# Substitutions in an antibody against a DprA winged helix protein

The target sequence, from an Acidobacteriota bacterium DprA winged helix domain-containing protein: MPPEADVMRRPQANFDALLQRIRTDYVETPGLRLTLAQAQRLWDLDRNACLVVLAALVDDHFLRREPDGRYVRAESSAASGSVA

The starting antibody Fv: VH: QVQLLESGGKLVKPGGSLRLSCAASGFTFSSSSMIWIRQAPGKGLEWISYISSRANIKIYADSLMGRFTISRDNAKNSLYLQMNSLRTEDTAVYYCARKFYGFDDNKLTLITKLHWGQGTLVTVSS VL: DIVMTQSPLSLPVTPGEPASISCRSSQSLLFVDDLTPFEWYLQKPGQSPQLLIYLASNRESGVPDRFSGSGSGTDFTLKISRVEAEDAGVYYCMQHLQTPYTFGGGTKVEIK

Folding the sequences together gives this model.
Amino acid sequence: MPPEADVMRRPQANFDALLQRIRTDYVETPGLRLTLAQAQRLWDLDRNACLVVLAALVDDHFLRREPDGRYVRAESSAASGSVA
Amino acid sequence: QVQLLESGGKLVKPGGSLRLSCAASGFTFSSSSMIWIRQAPGKGLEWISYISSRANIKIYADSLMGRFTISRDNAKNSLYLQMNSLRTEDTAVYYCARKFYGFDDNKLTLITKLHWGQGTLVTVSS
Amino acid sequence: DIVMTQSPLSLPVTPGEPASISCRSSQSLLFVDDLTPFEWYLQKPGQSPQLLIYLASNRESGVPDRFSGSGSGTDFTLKISRVEAEDAGVYYCMQHLQTPYTFGGGTKVEIK
């Protein structure tokens, strides 16, 4: 079975692991500001998957979406190391 | 299998206090934001509280601010609602719910929806 | 706050006939053009609410295909192509885009 089939068999655990990896990436890279397209490339995700991940993190108040469509840490956009 | 089981609902007198619990299983509890919803007898559905996955954000319906406190213990996979200064209008079935983000079992796409518990009845009466 | 307005409040329906329920939100429920955290629920007499439709148009597992949801932005519709006796109850729409999460006032469907 291809790797995609393994994801299909246990997709929820893989999705939760993806969320945790993305949280870690934002924590370890202060100031990270990503558009949807940049996030898709960084994490190798199709549009639907990336959008749902970002929506989950925005809903959880971990990220916020800026008016220009970039996703940043909700608590510290000004405290972000590279963006500040 | 995802399960949410509320407990702690009982009869209490006005002015009393009560703590509700919601036991979660079958998913990564610490990755999900959670909510409480209630329904008074013969009435509609009302969202009452929200808590983020790490418990750093808590939001309450305006009319309940100050009387109810939402909390969670991620090590015990448990969600709580502390209810103080109870009033007769707080009589309701209380539901916990998970804001689900994930894969649809019947589709090859990622979705969002609510997963509900079974409810627990709180009666506030003399 | 996002206000959810359902119509009609009461809907008597003859078995086998279609039914349609409207829900309007006071502001758009789109997240980034693609996601609409909008749901339809049925609460049968004496039961807890049952999810019928999520993301405005997706049927929950086990929900018969006579139920369909449509709409986007602010205007949403639940349709039942041929109503059955078991469909009686109160239907609610709900948004969970932003707090406070809000429900419609309900539509009571009675089977005649």

The site is largely helical. It combines a nonpolar surface (target F15, L51, V52, A55 and A56) with acidic D16, D59 and D60, polar Q12, N48 and H61, and basic R23, R47 and R65.

Antibody residues are marked HC (heavy chain) or LC (light chain), and unmarked residues belong to the target. Numbering is sequential along each chain. Each round alters the parent, the best design so far. All structures and outcomes come from computational prediction rather than measurement.

## Round 1: HC S52R

HC S52, in CDR-H2, rests against target D60. How does HC S52R fare compared with the parent?

Prediction: It fares far worse and is dropped. No reliable binding arrangement emerges. Arginine could complement the acidic D60, but it is probably too large for this spot.

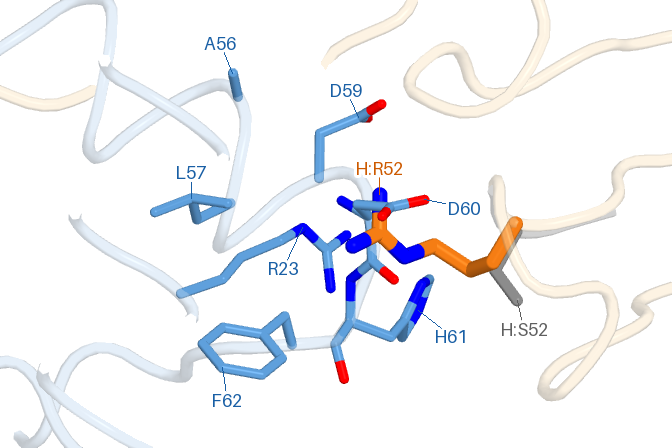
HC S52R overlaid on the parent's pose, with the old side chain gray, the new one orange and target residues, including D59, D60 and H61, blue. Each close-up shows one of several predicted models, with close polar atoms joined by dashes; the discussion ignores those that don't recur across predictions.

## Round 2: HC S53I+R98L

HC S53, in CDR-H2, hydrogen bonds to target R23 and D60, while HC R98, in CDR-H3, grazes Q12. Should you expect HC S53I+R98L to boost binding?

Prediction: No, expect a steep decline, so the parent stays. The complex cannot be modelled with confidence. Losing the serine hydroxyl beside charged partners is a plausible cost, though either substitution could be responsible.

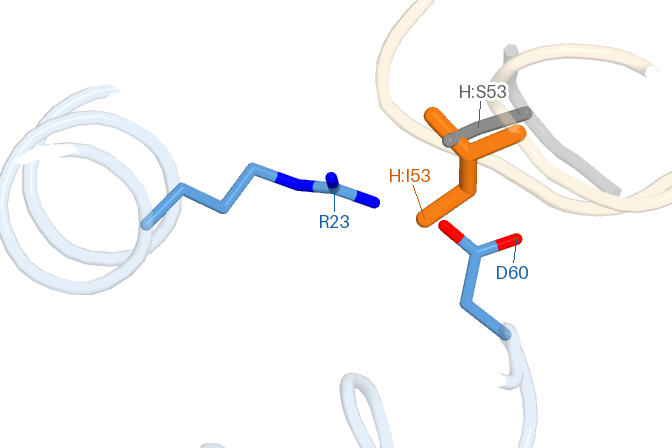
HC S53I overlaid on the parent's pose, beside target R23 and D60.

## Round 3: LC L35I+Y101H

LC L35, in CDR-L1, lies against target L51 and V52, and LC Y101, in CDR-L3, hydrogen bonds to D59. Is binding impaired by LC L35I+Y101H?

Prediction: Yes, it is impaired, and the pair is discarded. The isoleucine only brushes A55 and the histidine scarcely reaches D59. The antibody shifts, and HC L110 leaves F15. Altered branching and a shorter reach may both loosen the fit.

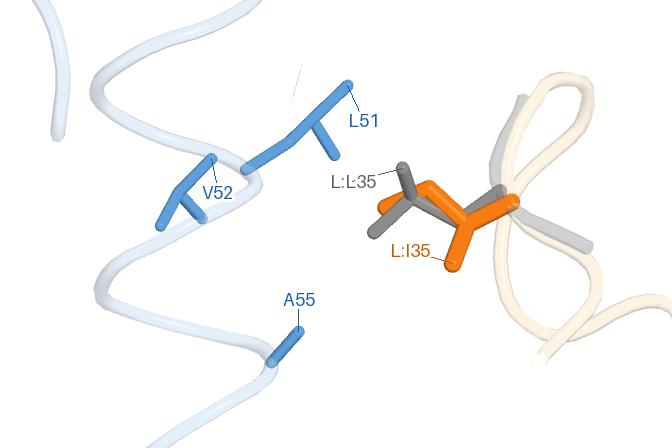
LC L35I with target L51, V52 and A55.

## Round 4: HC Y101Q + LC D34N

HC Y101, in CDR-H3, covers target F15, V52, A55, A56 and D59, and its backbone bonds to Q12. LC D34, in CDR-L1, forms a salt bridge with R47 and touches L51. Would HC Y101Q + LC D34N bind better or worse than the parent?

Prediction: Worse than the parent, which is retained. In a shifted pose, glutamine keeps the Q12 bond and hydrogen bonds to D59 and the A56 backbone, while asparagine finds no lasting partner. The new polar bonds apparently cannot repay the combined loss of ring packing and a charge pair.

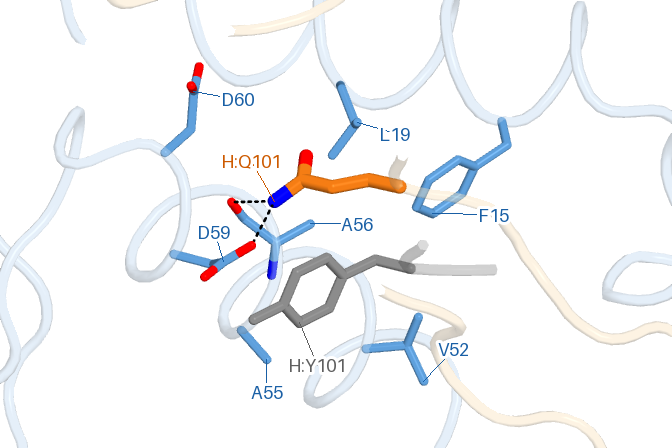
HC Y101Q with target F15, V52, A55, A56 and D59.

## Round 5: HC S53F+F103Y

HC S53 bonds to target R23 and D60. HC F103, in CDR-H3, leans on M8 and P11, with a backbone bond to Q12. Would HC S53F+F103Y hurt binding?

Prediction: Yes, it is expected to hurt, and neither is kept. The variant's placement is uncertain. A bulky ring replacing serine, or a hydroxyl added at a nonpolar contact, could each be unfavorable.

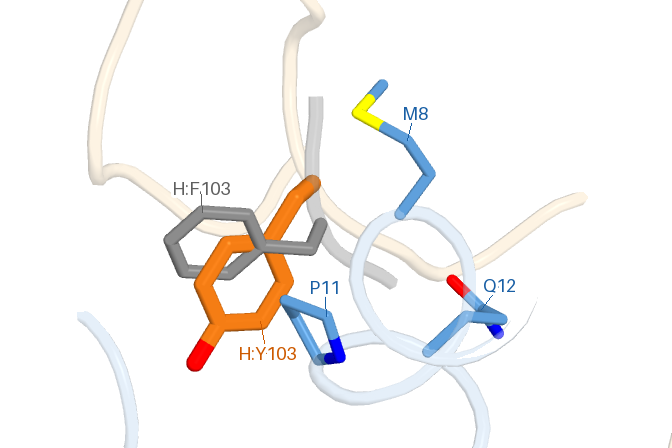
HC F103Y with target M8, P11 and Q12.

## Round 6: HC I57V+K99E

HC I57, in CDR-H2, contacts target H61, and HC K99, in CDR-H3, forms a salt bridge with D59. How does HC I57V+K99E compare with the parent?

Prediction: It fares far worse and is set aside. The model settles on no dependable pose. The charge reversal is the likelier cause, since it would put an acid against D59, but it is not tested alone.

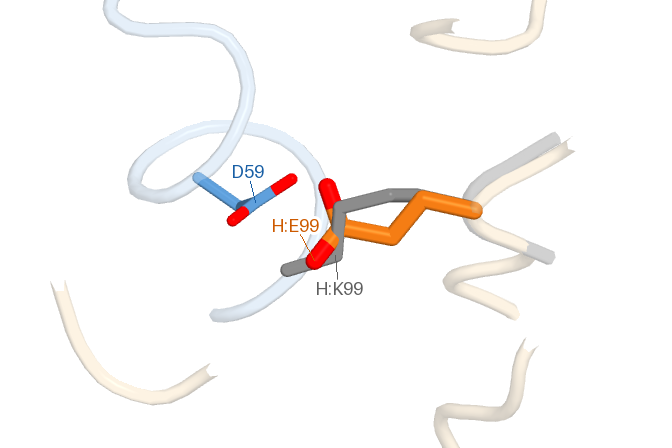
HC K99E overlaid on the parent's pose, beside target D59.

## Round 7: HC D105S

HC D105 sits in CDR-H3 without a consistent target contact. Should you expect HC D105S to boost binding?

Prediction: Yes, a boost is likely, and this variant becomes the parent. Serine has no regular partner either, and LC D34 loses its contacts with R47 and L51. The contacts do not explain the gain, which might reflect loop shape or overall charge.

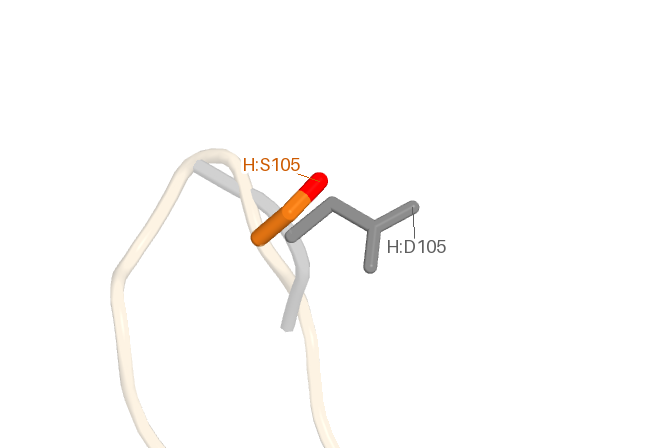
HC D105S, with no target residue near enough to draw.

## Round 8: LC L35D

In the new parent, LC L35 rests on target V52. Is binding impaired by LC L35D?

Prediction: Yes, severely, so leucine stays. No trustworthy complex emerges. Aspartate would probably have to shed water against a nonpolar surface that offers its charge nothing in return.

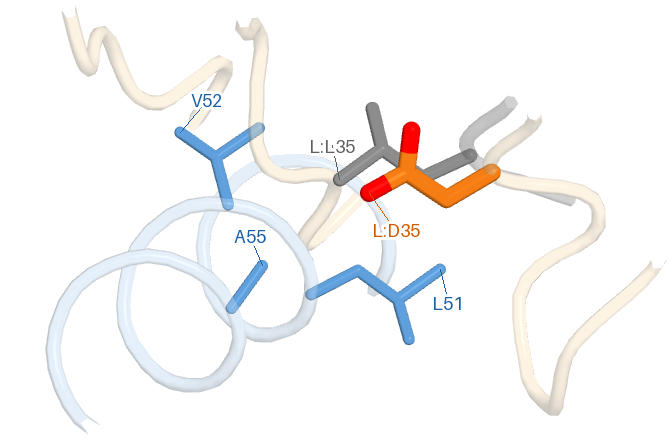
LC L35D overlaid on the parent's pose, near target L51, V52 and A55.

## Round 9: LC F31S

LC F31, in CDR-L1, nestles against target L51, L54, A55 and Y71. Would LC F31S bind better or worse than the parent?

Prediction: Far worse, and phenylalanine is retained. The variant cannot be placed reliably. Serine is presumably too small and polar to cover the hydrophobic patch under the ring.

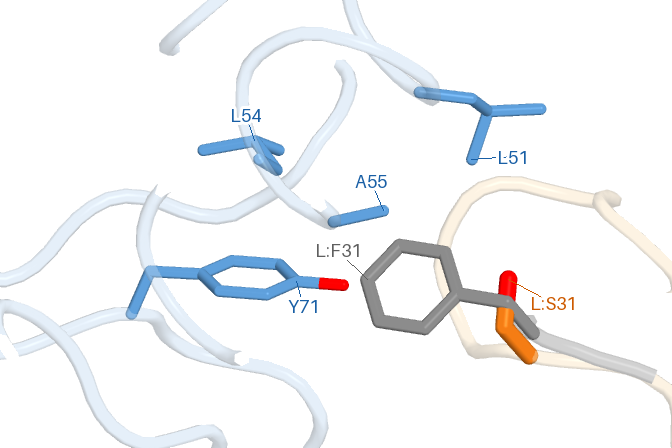
LC F31S with target L51, L54, A55 and Y71.

## Round 10: HC I111T + LC V32I

HC I111, in CDR-H3, skims target V52, and LC V32, in CDR-L1, touches L51. Would HC I111T + LC V32I hurt binding?

Prediction: No, there is likely no real effect, and the parent stands. Threonine still skims V52, isoleucine reaches L51, A55 and Y71, and LC D34 regains R47. However, LC F31 loses L51, L54 and Y71, so the neighbors may simply be trading the same surface.

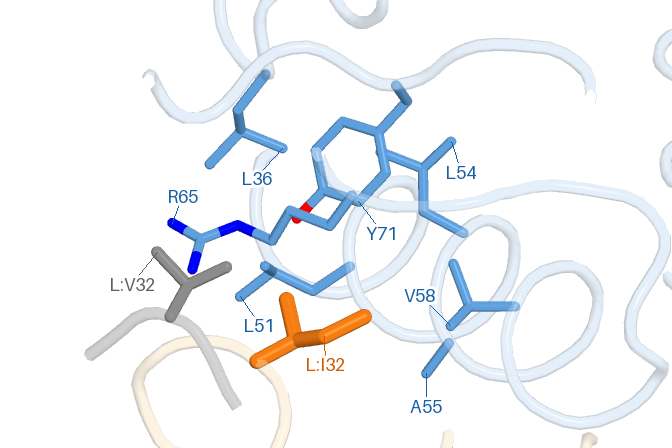
LC V32I with target L51, L54, A55 and Y71.

## Round 11: HC I59S+G102F

HC I59, in CDR-H2, lightly touches target H61, and HC G102, in CDR-H3, grazes Q12 and F15. How does HC I59S+G102F fare against the target?

Prediction: It fares far worse than the parent and is dropped. Its binding geometry is unresolved. Phenylalanine may crowd the target or disrupt a turn that needs glycine, although losing the isoleucine could also matter.

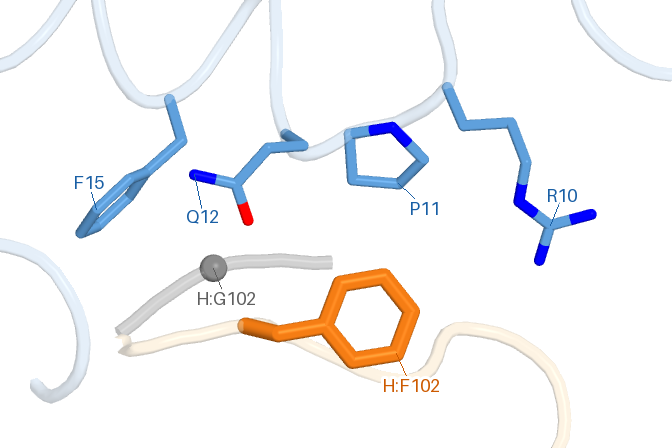
HC G102F with target R10, P11, Q12 and F15.

## Round 12: HC S33I+K58T

HC S33, in CDR-H1, hydrogen bonds to target D59, while HC K58, in CDR-H2, just reaches V83. Should you expect HC S33I+K58T to boost binding?

Prediction: Yes, a boost is likely, and both pass into the parent. Isoleucine packs against D59 and D60, and threonine makes no stable contact. HC Y101 gains a hydrogen bond to D59 but leaves V52. Fuller packing, with D59 still bonded, may explain the gain, though neither substitution is isolated.

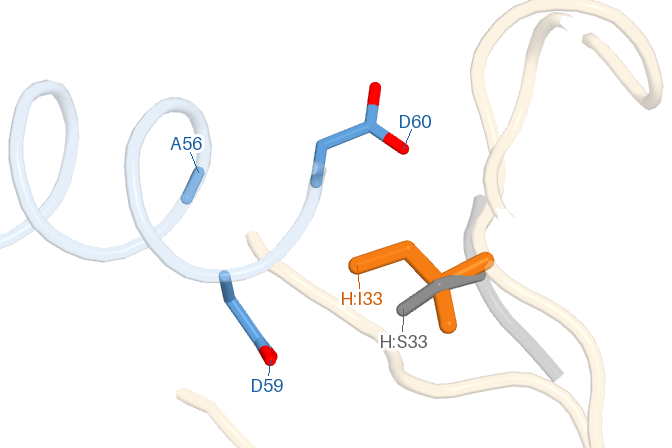
HC S33I with target A56, D59 and D60.

## Round 13: HC F100R+Y101R

In CDR-H3, HC F100 rests on target Q12, while HC Y101 covers F15, A55 and A56 and bonds to D59. Is binding impaired by HC F100R+Y101R?

Prediction: Yes, greatly, so the parent is unchanged. HC R100 hydrogen bonds to Q12 and HC R101 forms a salt bridge with D59, but neither HC R101 nor HC L110 packs against F15. This partly nonpolar surface seems to need aromatic packing more than added charge pairing.

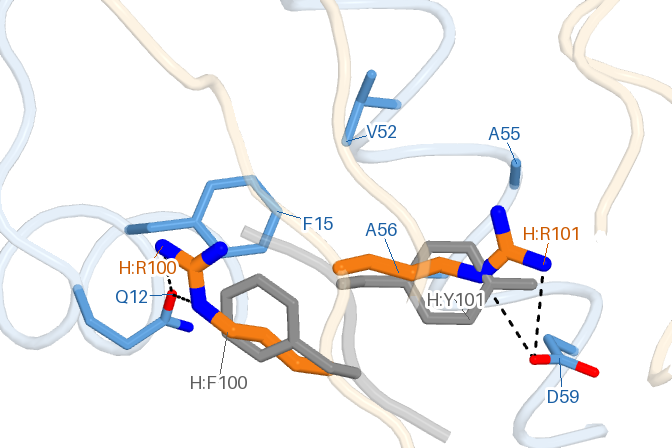
HC F100R+Y101R with target Q12, F15, A55, A56 and D59.

## Round 14: HC S53F

HC S53 now hydrogen bonds to target D60 through its side chain and backbone. Would HC S53F alone hurt binding?

Prediction: Yes, it should hurt, and serine stays. Phenylalanine keeps the backbone bond and packs against L19 and D60. Contacts also appear elsewhere, including HC T28 with D16. The decline despite these additions suggests that a small hydroxyl suits D60 better than a ring does.

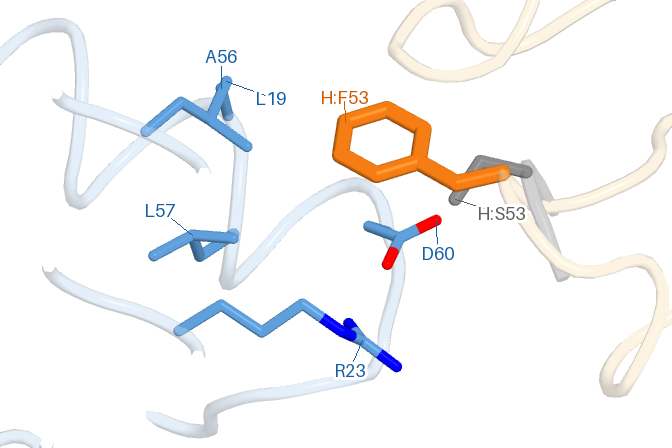
HC S53F with target L19, R23 and D60.

## Round 15: HC S31L + LC V32D

HC S31, in CDR-H1, has no persistent target contact, and LC V32 lies against target L51 and R65. Would HC S31L + LC V32D bind better or worse than the parent?

Prediction: Better, and both are carried forward. Leucine packs against D16 and Q20. Aspartate keeps the valine's contacts, adding a salt bridge to R65 and a hydrogen bond to Y71, while LC D34 takes over R47 from LC D33. Added surface and matched charge could each contribute.

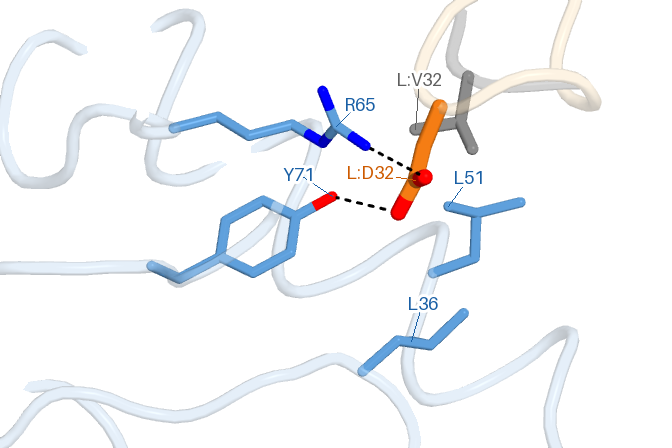
LC V32D with target L36, L51, R65 and Y71.

## Round 16: HC I57Y+F100L

HC I57 sits against target H61, and HC F100 against Q12. How does HC I57Y+F100L compare with the parent?

Prediction: It fares worse and is not kept. Both positions retain their partners, and tyrosine also reaches S77. Yet the antibody shifts, HC T109 and HC L110 lose their bonds to N48, and HC L110 leaves F15. Either size change may unseat that stretch of CDR-H3.

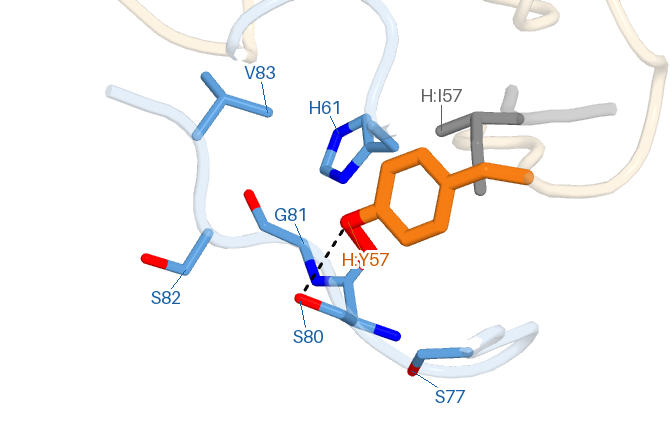
HC I57Y with target H61, S77 and nearby residues.

## Round 17: HC I57V + LC D34E

HC I57 touches target H61, while LC D34 pairs with R47 and contacts L51. Should you expect HC I57V + LC D34E to boost binding?

Prediction: No, expect little change, so the parent remains. Valine still meets H61, and glutamate keeps the R47 salt bridge and the L51 contact. Both apparently preserve the relevant chemistry, which further points to HC K99E as the problem in round 6.

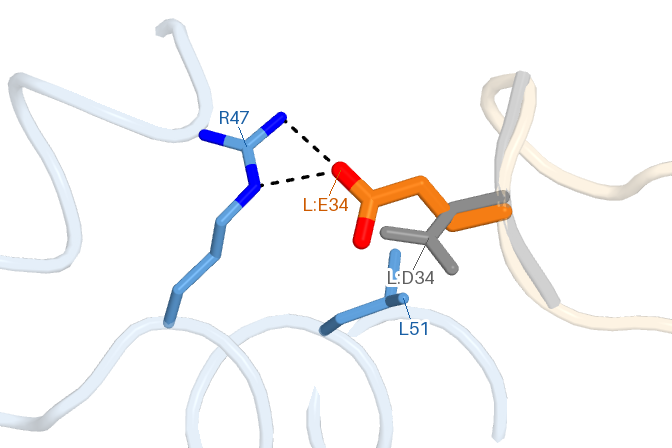
LC D34E with target R47 and L51.

## Round 18: HC I33L+I57N

HC I33 lies against target D59 and D60, and HC I57 against H61. Is binding impaired by HC I33L+I57N?

Prediction: No, it is roughly preserved, and the parent is kept. Leucine touches D59 but not D60, asparagine still meets H61, and LC Y101 loses its D59 bond. New packing of HC S52 on D60 and LC F31 on L54 may offset the losses.

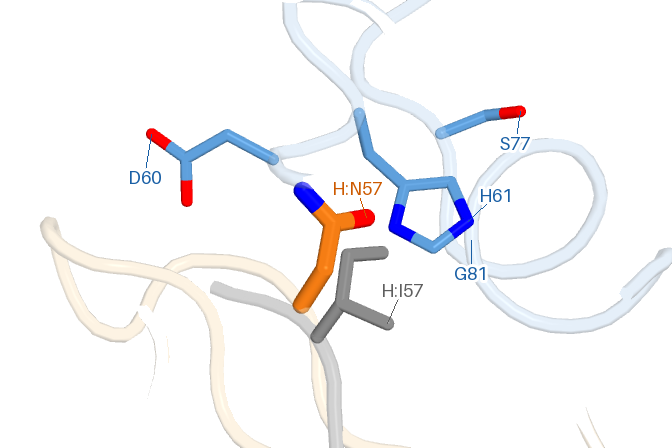
HC I57N with target D60, H61, S77 and G81.

## The resulting design

The best design comes from round 15 and carries HC S31L+S33I+K58T+D105S + LC V32D. It is predicted to bind far better than the start, with a confidently modelled interface.

Its sequence: VH: QVQLLESGGKLVKPGGSLRLSCAASGFTFSLSIMIWIRQAPGKGLEWISYISSRANITIYADSLMGRFTISRDNAKNSLYLQMNSLRTEDTAVYYCARKFYGFDSNKLTLITKLHWGQGTLVTVSS VL: DIVMTQSPLSLPVTPGEPASISCRSSQSLLFDDDLTPFEWYLQKPGQSPQLLIYLASNRESGVPDRFSGSGSGTDFTLKISRVEAEDAGVYYCMQHLQTPYTFGGGTKVEIK

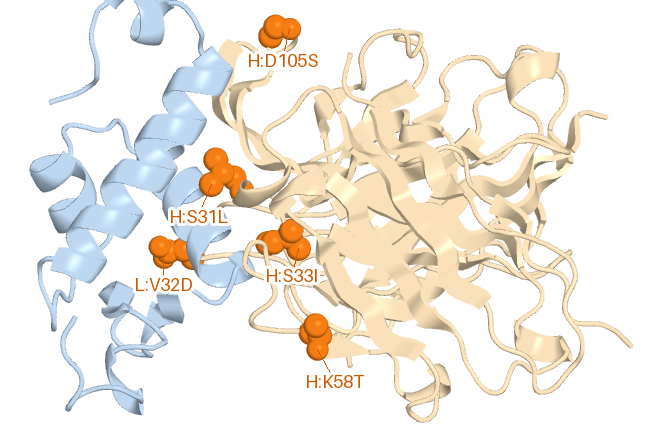
The whole final complex, with the target pale blue, the antibody pale orange and side chains that differ from the start as orange spheres.

## What this target wants from a binder

The predictions favor hydrophobic cover over target F15, L51, V52 and A55. Single substitutions support an aromatic ring at LC 31 and a nonpolar side chain at LC 35. Paired ones support keeping HC F100 and HC Y101, and several poorer variants pull HC L110 off F15.

Around target D59 and D60, they favor serines at HC 52 and HC 53 and a positive charge at HC 99, with room for an aliphatic side chain at HC 33. Acids at LC 32 and LC 34 complement R65 and R47, and leucine at HC 31 covers D16 and Q20, although this evidence comes from pairs. Serine is preferred to aspartate at HC 105, while HC 57 tolerates valine or asparagine.

The predictions argue against putting charge on the nonpolar surface, bulk at HC 52 or HC 53, and probably bulk at HC 102 or an acid facing D59. New polar contacts look most useful when the existing hydrophobic packing survives.